# Mutating a nanobody against a DinB-like protein

The target is a DinB-like domain-containing protein from Mucilaginibacter, possibly a single domain of it.

Target sequence: MNIASERRAIDEALNRYRRLIDDISDERFIQTPLNGGWSYAEVYDHVLKATLKASIALERCTNNVCPPTKDGPTLAGYYILLTGSFPPFKVKASPEMEADVKRIDKEEAKNLIVKVRKRIDGIVGTIKNAKPQWRYKHPRMGMLNAGQWLKFIRIHLQHHLKQLERIRESFNRN

Starting nanobody, numbered sequentially like the target: QVQLVESGGGLVQVGGSLRLSCVVSGSDVRYDDVGWYRQAPGKRREMVADIDDRDRTFYAGSVKGRFTISRDNAKKTSYLQMNNVKPEDTGVYYCRLFNLDDYWGQGTQVTVSS

The predicted pose of the binder on its target:
């Protein structure tokens, strides 16, 4: 696991999230695509909030409060970590996740990006001190250590950038 | 504005008990992840106990079995019950709330005397 490479990829992904906001009108940002699904605003809200929540899970892995375990990622978790991709048979978001997602405005999305950068910058340096067996449970990926949580953050950010591209394409078809 | 106020610190004898409280105030503040940290003089702040947004609890090895973290979500109040305290438990105890934003209290002193 190359922590510096993951950090750089996260920073690059965040730069792309930030630049894309400038290319979208305020009206289009909150608009539901014609074929359904999340608006840009909802994707930004989900992924940035999920990253902030993952950051606290990562931080827990850098503290000796997570009992050591030999338990690791699930099969889906290993697939995601190995390939850098979510499985093609991914089901839709849970009702709980959908109820929690909001149509934030562009200013709030920018503020969340700043919060994410600050969190990542503040915790990434502590990963080298974490024991690999110090793990925290991800609901779908299983038991992840600090480095694997950072890699998940990168993969998840990149995954949703692809989703934003699909939303853009959906508006351009009509 | 969000404020975290710790209370219940003070002097306690070795083997004794102490209960710390942390009240979170502020309108529309989500009460997600809460925890207690401590810092001894000349040492780094360390996580002592934590409750995540799914009510799972976590404890540092040095306090497991002696300390209990709990919370009252309706009152946005967390508690750290410290039993069978030891001299190494001396330090400033901070409560923390993480709900996408990261909030810390000002800390409360706990001094364990022999």
């Amino acid at each position: 696991m190359n922590i510096a490479s993951e950090r750089r990829a996260i920073d690059e992904a965040l730069n792309r999230y930030r630049r894309l906001i400038d290319d979208i009108s305020d009206e289009r940002f909150i608009q539901t695509p014609l074929n359904g699904g999340w608006s840009y605003a909802e994707v930004y809200d989900h992924v940035l909030k999920a990253t902030l929540k993952a950051s606290i899970a990562l931080e827990r892995c850098t503290n000796n409060v997570c009992p050591p375990t030999k338990d690791g990622p699930t099969l889906a978790g290993y697939y995601i970590l190995l390939t850098g991709s979510f499985p093609p048979f991914k089901v839709k978001a849970s009702p709980e996740m959908e109820a929690d997602v909001k149509r934030i405005d562009k200013e709030e999305a920018k503020n969340l990006i700043v919060k994410v950068r600050k969190r990542i910058d503040g915790i990434v340096g502590t990963i080298k001190n974490a024991k690999p067996q110090w793990r925290y449970k991800h609901p779908r990926m299983g038991m992840l250590n600090a480095g694997q949580w950072l890699k998940f953050i990168r993969i998840h950010l990149q995954h949703h950038l692809k989703q934003l591209e699909r939303i853009r394409e959906s508006f351009n078809r009509n | 504005q969000v404020q975290l106020v710790e209370s219940g610190g003070g002097l306690v004898q070795v083997g004794g008990s102490l209960r710390l409280s942390c009240v979170v105030s502020g309108s529309d503040v989500r009460y997600d992840d809460v925890g207690w940290y401590r810092q001894a003089p000349g040492k780094r702040r360390e996580m002592v106990a934590d409750i995540d947004d799914r009510d799972r609890t976590f404890y540092a090895g040095s306090v497991k079995g002696r300390f209990t973290i709990s919370r009252d979500n309706a009152k946005k109040t967390s508690y750290l019950q410290m039993n069978n305290v030891k001299p190494e438990d001396t330090g400033v105890y901070y409560c923390r709330l993480f709900n996408l934003d990261d909030y810390w209290g000002q800390g409360t002193q706990v001094t364990v005397s022999s």

All structures and binding effects described here were computed, and none was measured.

## 1. R56→Q

R56→Q probably improved binding. In the binder's CDR2, arginine had only grazed target Y136 and K137. Glutamine still brushed Y136, and binder D52 now packed against that ring. Removing a positive charge near the target's lysine may have helped. This mutant became the current lead.

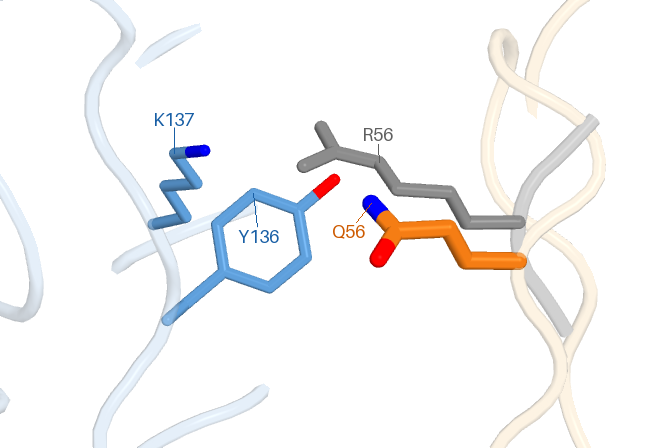
R56→Q beside target Y136 and K137, with the old side chain gray, the new one orange and target residues blue. Dashes in these pictures mark polar contacts in a single prediction; only those that persist from model to model count as bonds in the text.

## 2. D102→L

The D102→L mutant was dropped, with much weaker predicted binding. In CDR3, leucine packed against target R119, which aspartate had scarcely reached, and framework Y37 gained a hydrogen bond to target E59. However, binder F98 lost target L52, and binder D52 lost its packing on Y136. The leucine may have been accommodated at its neighbors' expense.

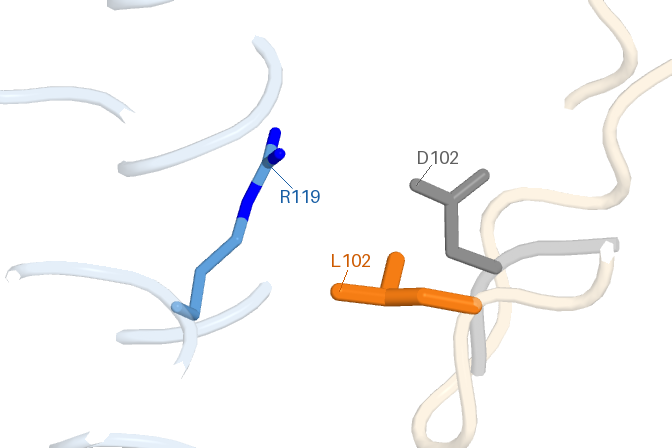
D102→L beside target R119.

## 3. F58→M

With F58→M in place, the binder appeared to match the current lead, which was retained. Methionine preserved this CDR2 position's packing on target V65 and Y136 and also reached R60. A flexible hydrophobic chain could apparently stand in for the ring.

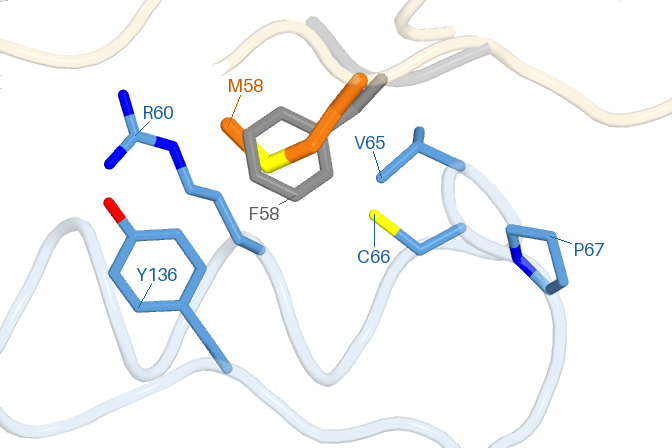
F58→M among target R60, V65, C66, P67 and Y136.

## 4. D33→I + D50→E + F98→W

Predicted affinity fell sharply with D33→I + D50→E + F98→W, and no reliable binding pose emerged. Binder D33 in CDR1 and D50 in CDR2 had formed salt bridges with target R60, while F98 in CDR3 lay against L52, I56 and R119. Losing one charge, lengthening the other acid or enlarging the ring could each have been responsible.

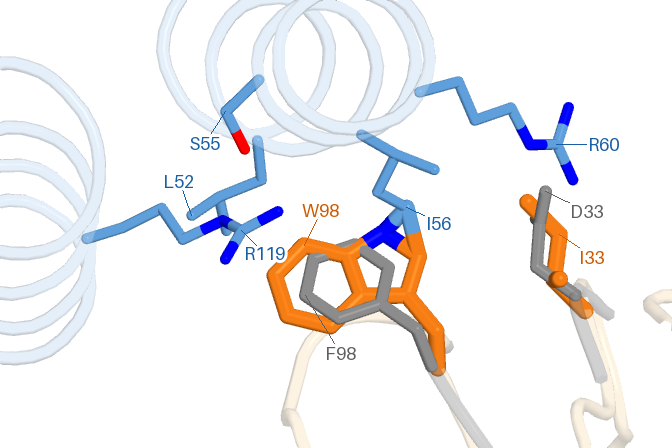
F98→W and D33→I near target L52, I56, R60 and R119.

## 5. D33→K + D50→E + F98→P

D33→K + D50→E + F98→P probably impaired binding severely, again leaving the pose uncertain. Lysine put a positive charge where an acid had paired with target R60, and proline removed the ring that covered L52 and I56. Both this mutant and the previous one included D50→E, so neither isolated a cause.

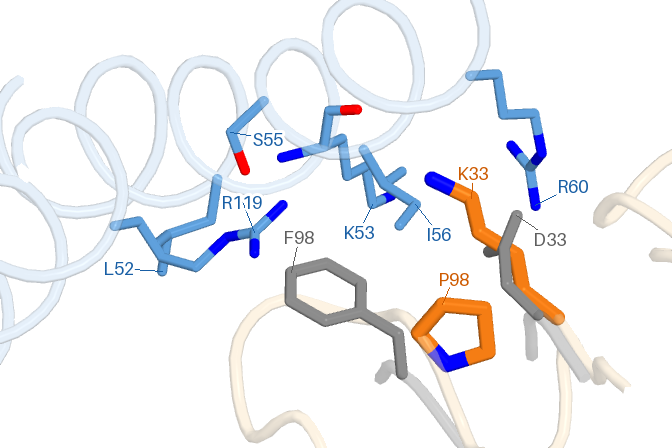
F98→P and D33→K, laid onto the earlier design's pose, near target L52, I56, R60 and R119.

## 6. I51→H + R54→A + F58→W

The I51→H + R54→A + F58→W mutant was predicted to bind far worse and was discarded. In CDR2, I51 and R54 had lightly touched target R60 and P139, respectively, and their replacements made no lasting contact. Tryptophan kept target Y136 but lost V65. It may have been too bulky, although histidine could also have disturbed the binder's own packing.

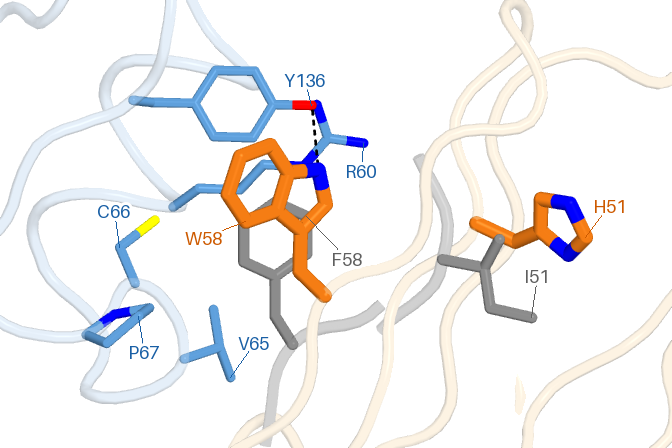
F58→W and I51→H near target R60, V65 and Y136.

## 7. I51→R

With I51→R in place, the binder appeared to fall far short of the current lead. Arginine, like isoleucine, merely skimmed target R60, while binder L100 lost its packing on L52. These contacts hardly explain so large an effect. Position 51 commonly faces into a nanobody's core, so the isoleucine may have supported CDR2 from within.

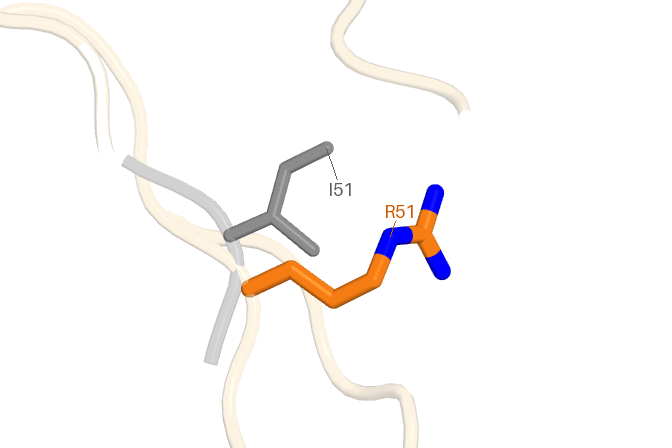
I51→R, with no target residue close enough to be drawn.

## 8. R54→D + L100→G + D102→L

Predicted affinity increased with R54→D + L100→G + D102→L, and this mutant became the current lead. Binder D54 formed a salt bridge with target K137. Glycine gave up L100's packing on target K49 and L52, but L102 now packed on L52 and R119 and made a backbone hydrogen bond with K115.

The pose shifted: framework Y37 and M47 engaged target E59, while binder R96 lost its salt bridge to it. Since D102→L alone had fared badly, glycine may have made room for the new leucine, though R54→D could also have contributed.

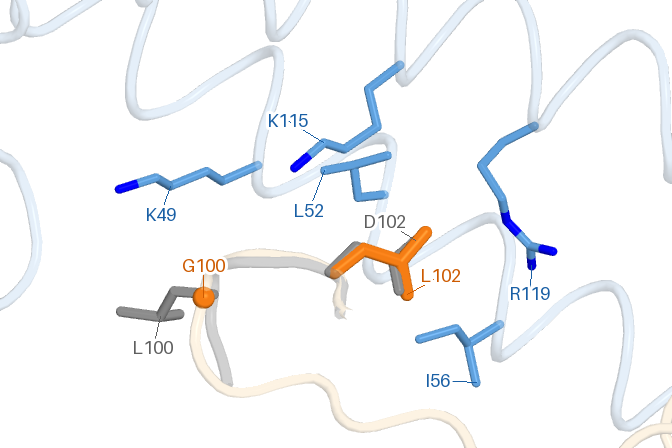
D102→L and L100→G near target K49, L52, K115 and R119, with the old binder laid onto the new pose.

## 9. D52→E + D54→L + L102→P

D52→E + D54→L + L102→P probably weakened binding greatly, and the complex could not be placed with confidence. Binder D52 had hydrogen-bonded to target Y136 and, like D54, paired with K137. A longer acid and a leucine may have disrupted that arrangement, while proline removed the leucine that lay on target L52 and R119 and constrained the CDR3 backbone.

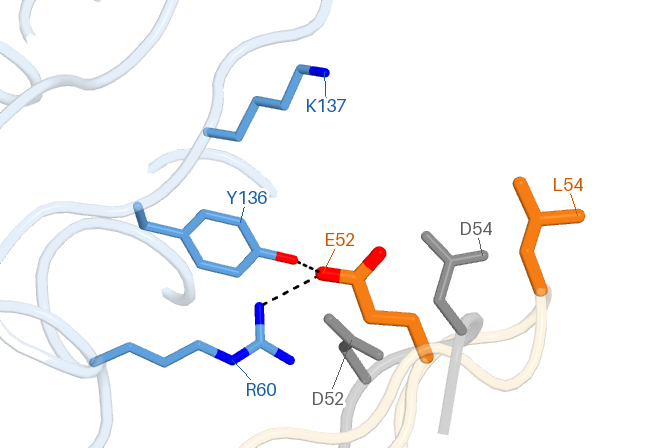
D52→E and D54→L near target R60, Y136 and K137.

## 10. D50→Q + D54→L + R96→I

The D50→Q + D54→L + R96→I mutant was rejected, with far poorer predicted binding and no dependable pose. It removed the acids by which binder positions 50 and 54 paired with target R60 and K137. In CDR3, R96 had packed on target I56, close to R60's like charge. Any relief of that repulsion was apparently outweighed.

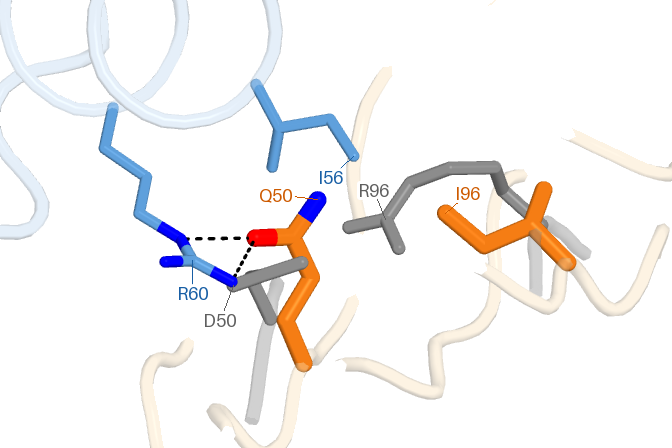
D50→Q and R96→I near target I56 and R60.

## 11. D54→G

With D54→G in place, the binder was predicted to perform about as well as the current lead, so D54 stayed. Glycine made no stable target contact, and binder D52 also lost its salt bridge to K137. Pairing with this lysine thus seemed dispensable, perhaps because exposed charges are already well satisfied by water.

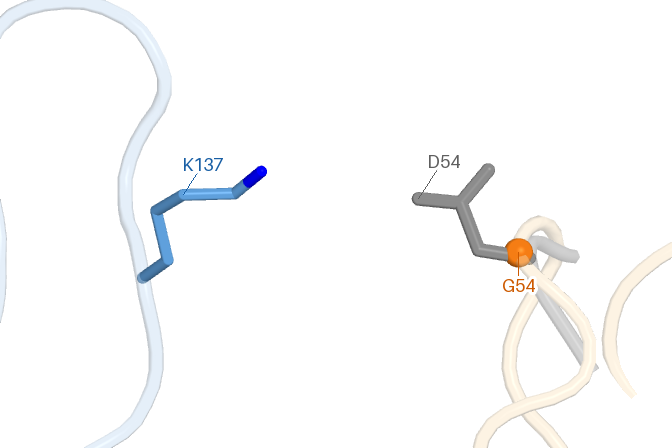
D54→G beside target K137.

## 12. F58→L + R96→F + F98→H

Computed affinity dropped steeply with F58→L + R96→F + F98→H, and no convincing pose was found. Binder F58 had rested on target R60, V65, C66 and Y136, R96 on I56, and F98 on L52, K53 and I56. A shorter chain at 58, a rigid ring at 96 and a more polar one at 98 may each have fitted poorly.

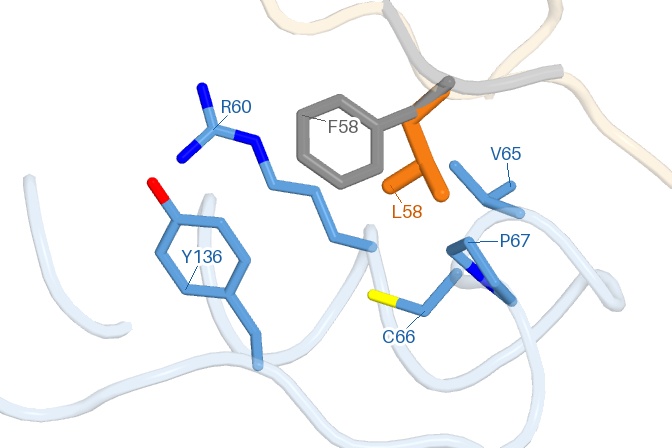
F58→L, laid onto the earlier design's pose, among target R60, V65, C66, P67 and Y136.

## 13. D28→T + D54→G + L102→D

D28→T + D54→G + L102→D probably impaired binding. Neither CDR1 residue at 28 held any contact with the target, and D54→G alone had been neutral, which left position 102 as the likeliest cause. Aspartate lost the packing on target L52 and barely reached R119. The pose moved, with binder R96 replacing Y37 and M47 at target E59.

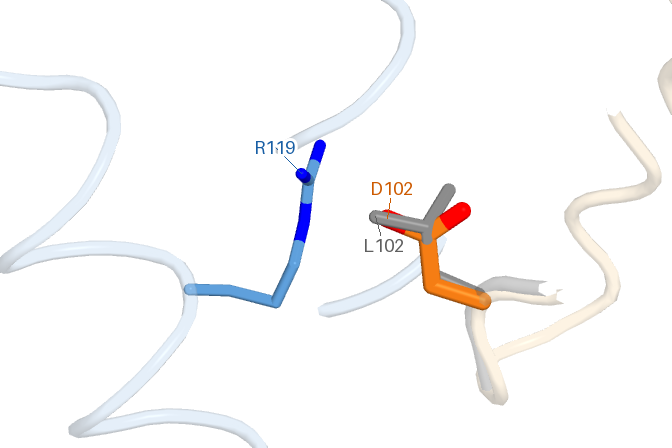
L102→D beside target R119, with the old binder laid onto the new pose.

## 14. D54→S + G100→L + L102→D

The D54→S + G100→L + L102→D mutant was set aside, as its predicted binding was much worse. Serine lost target K137, and the original CDR3 returned, with L100 on target K49 and L52 and D102 scarcely touching R119. Binder Y37 and M47 again left E59 as the pose shifted. Leucine at 100 apparently could not substitute for leucine at 102.

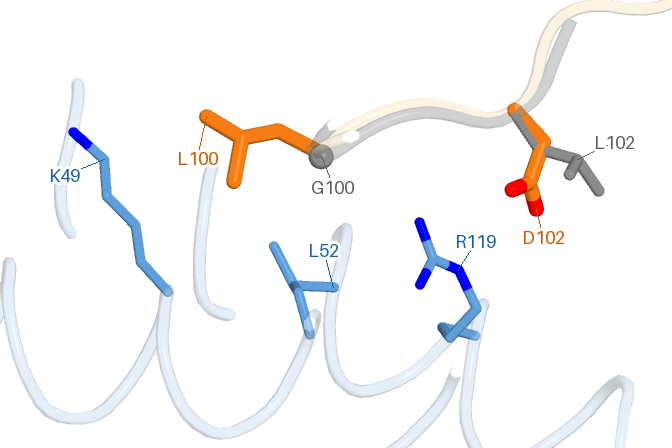
L102→D and G100→L near target K49, L52 and R119, with the old binder laid onto the new pose.

## 15. F58→M + F98→L + D101→E

With F58→M + F98→L + D101→E in place, the binder was predicted to outbind the current lead, and it took over that role. M58 retained phenylalanine's target partners, while the smaller L98 kept only K53. In CDR3, E101 preserved the salt bridge to target K115, and its longer chain also packed on L112. Binder M47 regained target N63, although hydrogen bonds from binder K64 to target N64 and from binder L102 to K115 disappeared. No single mutation could be credited from this comparison.

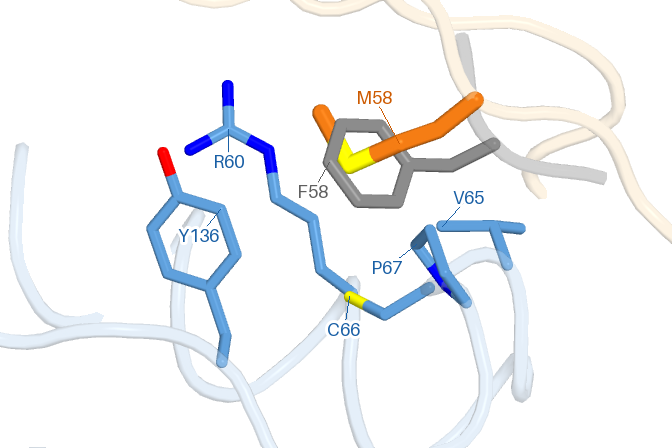
F58→M among target R60, V65, C66, P67 and Y136.

## 16. M58→F

Predicted affinity decreased with M58→F, so methionine stayed. Phenylalanine kept target R60, C66 and Y136, but both it and binder M47 lost V65. Binder D53 also lost its salt bridge to target K53, although E101 gained packing on K49. The two residues had been interchangeable in mutant 3, so methionine's advantage probably depended on the shifted pose or the altered CDR3.

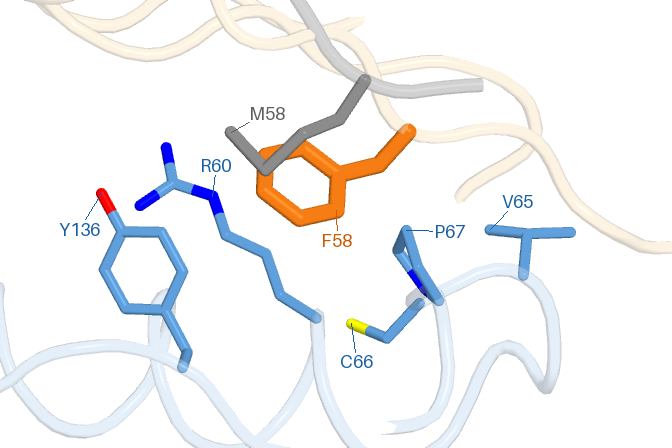
M58→F among target R60, V65, C66, P67 and Y136.

## What the predictions favored

The best design was mutant 15, carrying R54→D + R56→Q + F58→M + F98→L + L100→G + D101→E + D102→L. It was predicted to bind far better than the starting nanobody, with a confidently modelled interface.

Final sequence: QVQLVESGGGLVQVGGSLRLSCVVSGSDVRYDDVGWYRQAPGKRREMVADIDDDDQTMYAGSVKGRFTISRDNAKKTSYLQMNNVKPEDTGVYYCRLLNGELYWGQGTQVTVSS

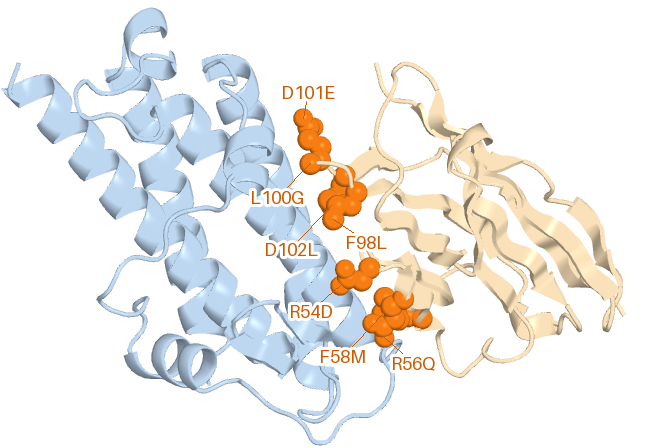
The whole final complex, with the target pale blue, the binder pale orange and side chains that differ from the start as orange spheres.

The predictions favored acids facing this target's basic residues: binder D33 and D50 at R60, D53 at K53, and E101 at K115. Binder D52 hydrogen-bonded to target Y136, whereas the D54 bridge to K137 appeared optional. Neutral glutamine was preferred to arginine at binder position 56.

Hydrophobic packing complemented those charges. Flexible methionine at binder position 58 suited the surface around target V65 and Y136. Leucine at 102 covered target L52, I56 and R119, but was favored only in designs with glycine at 100. Binder R96 and L98 lay against target I56 and K53, respectively, while framework Y37 and M47 engaged E59.

The clearest things to avoid were arginine in place of binder I51 and leucines at both 100 and 102. Replacing the aspartates facing target R60, or placing tryptophan at binder position 58 or 98, also accompanied large predicted losses, though only in combination with other mutations.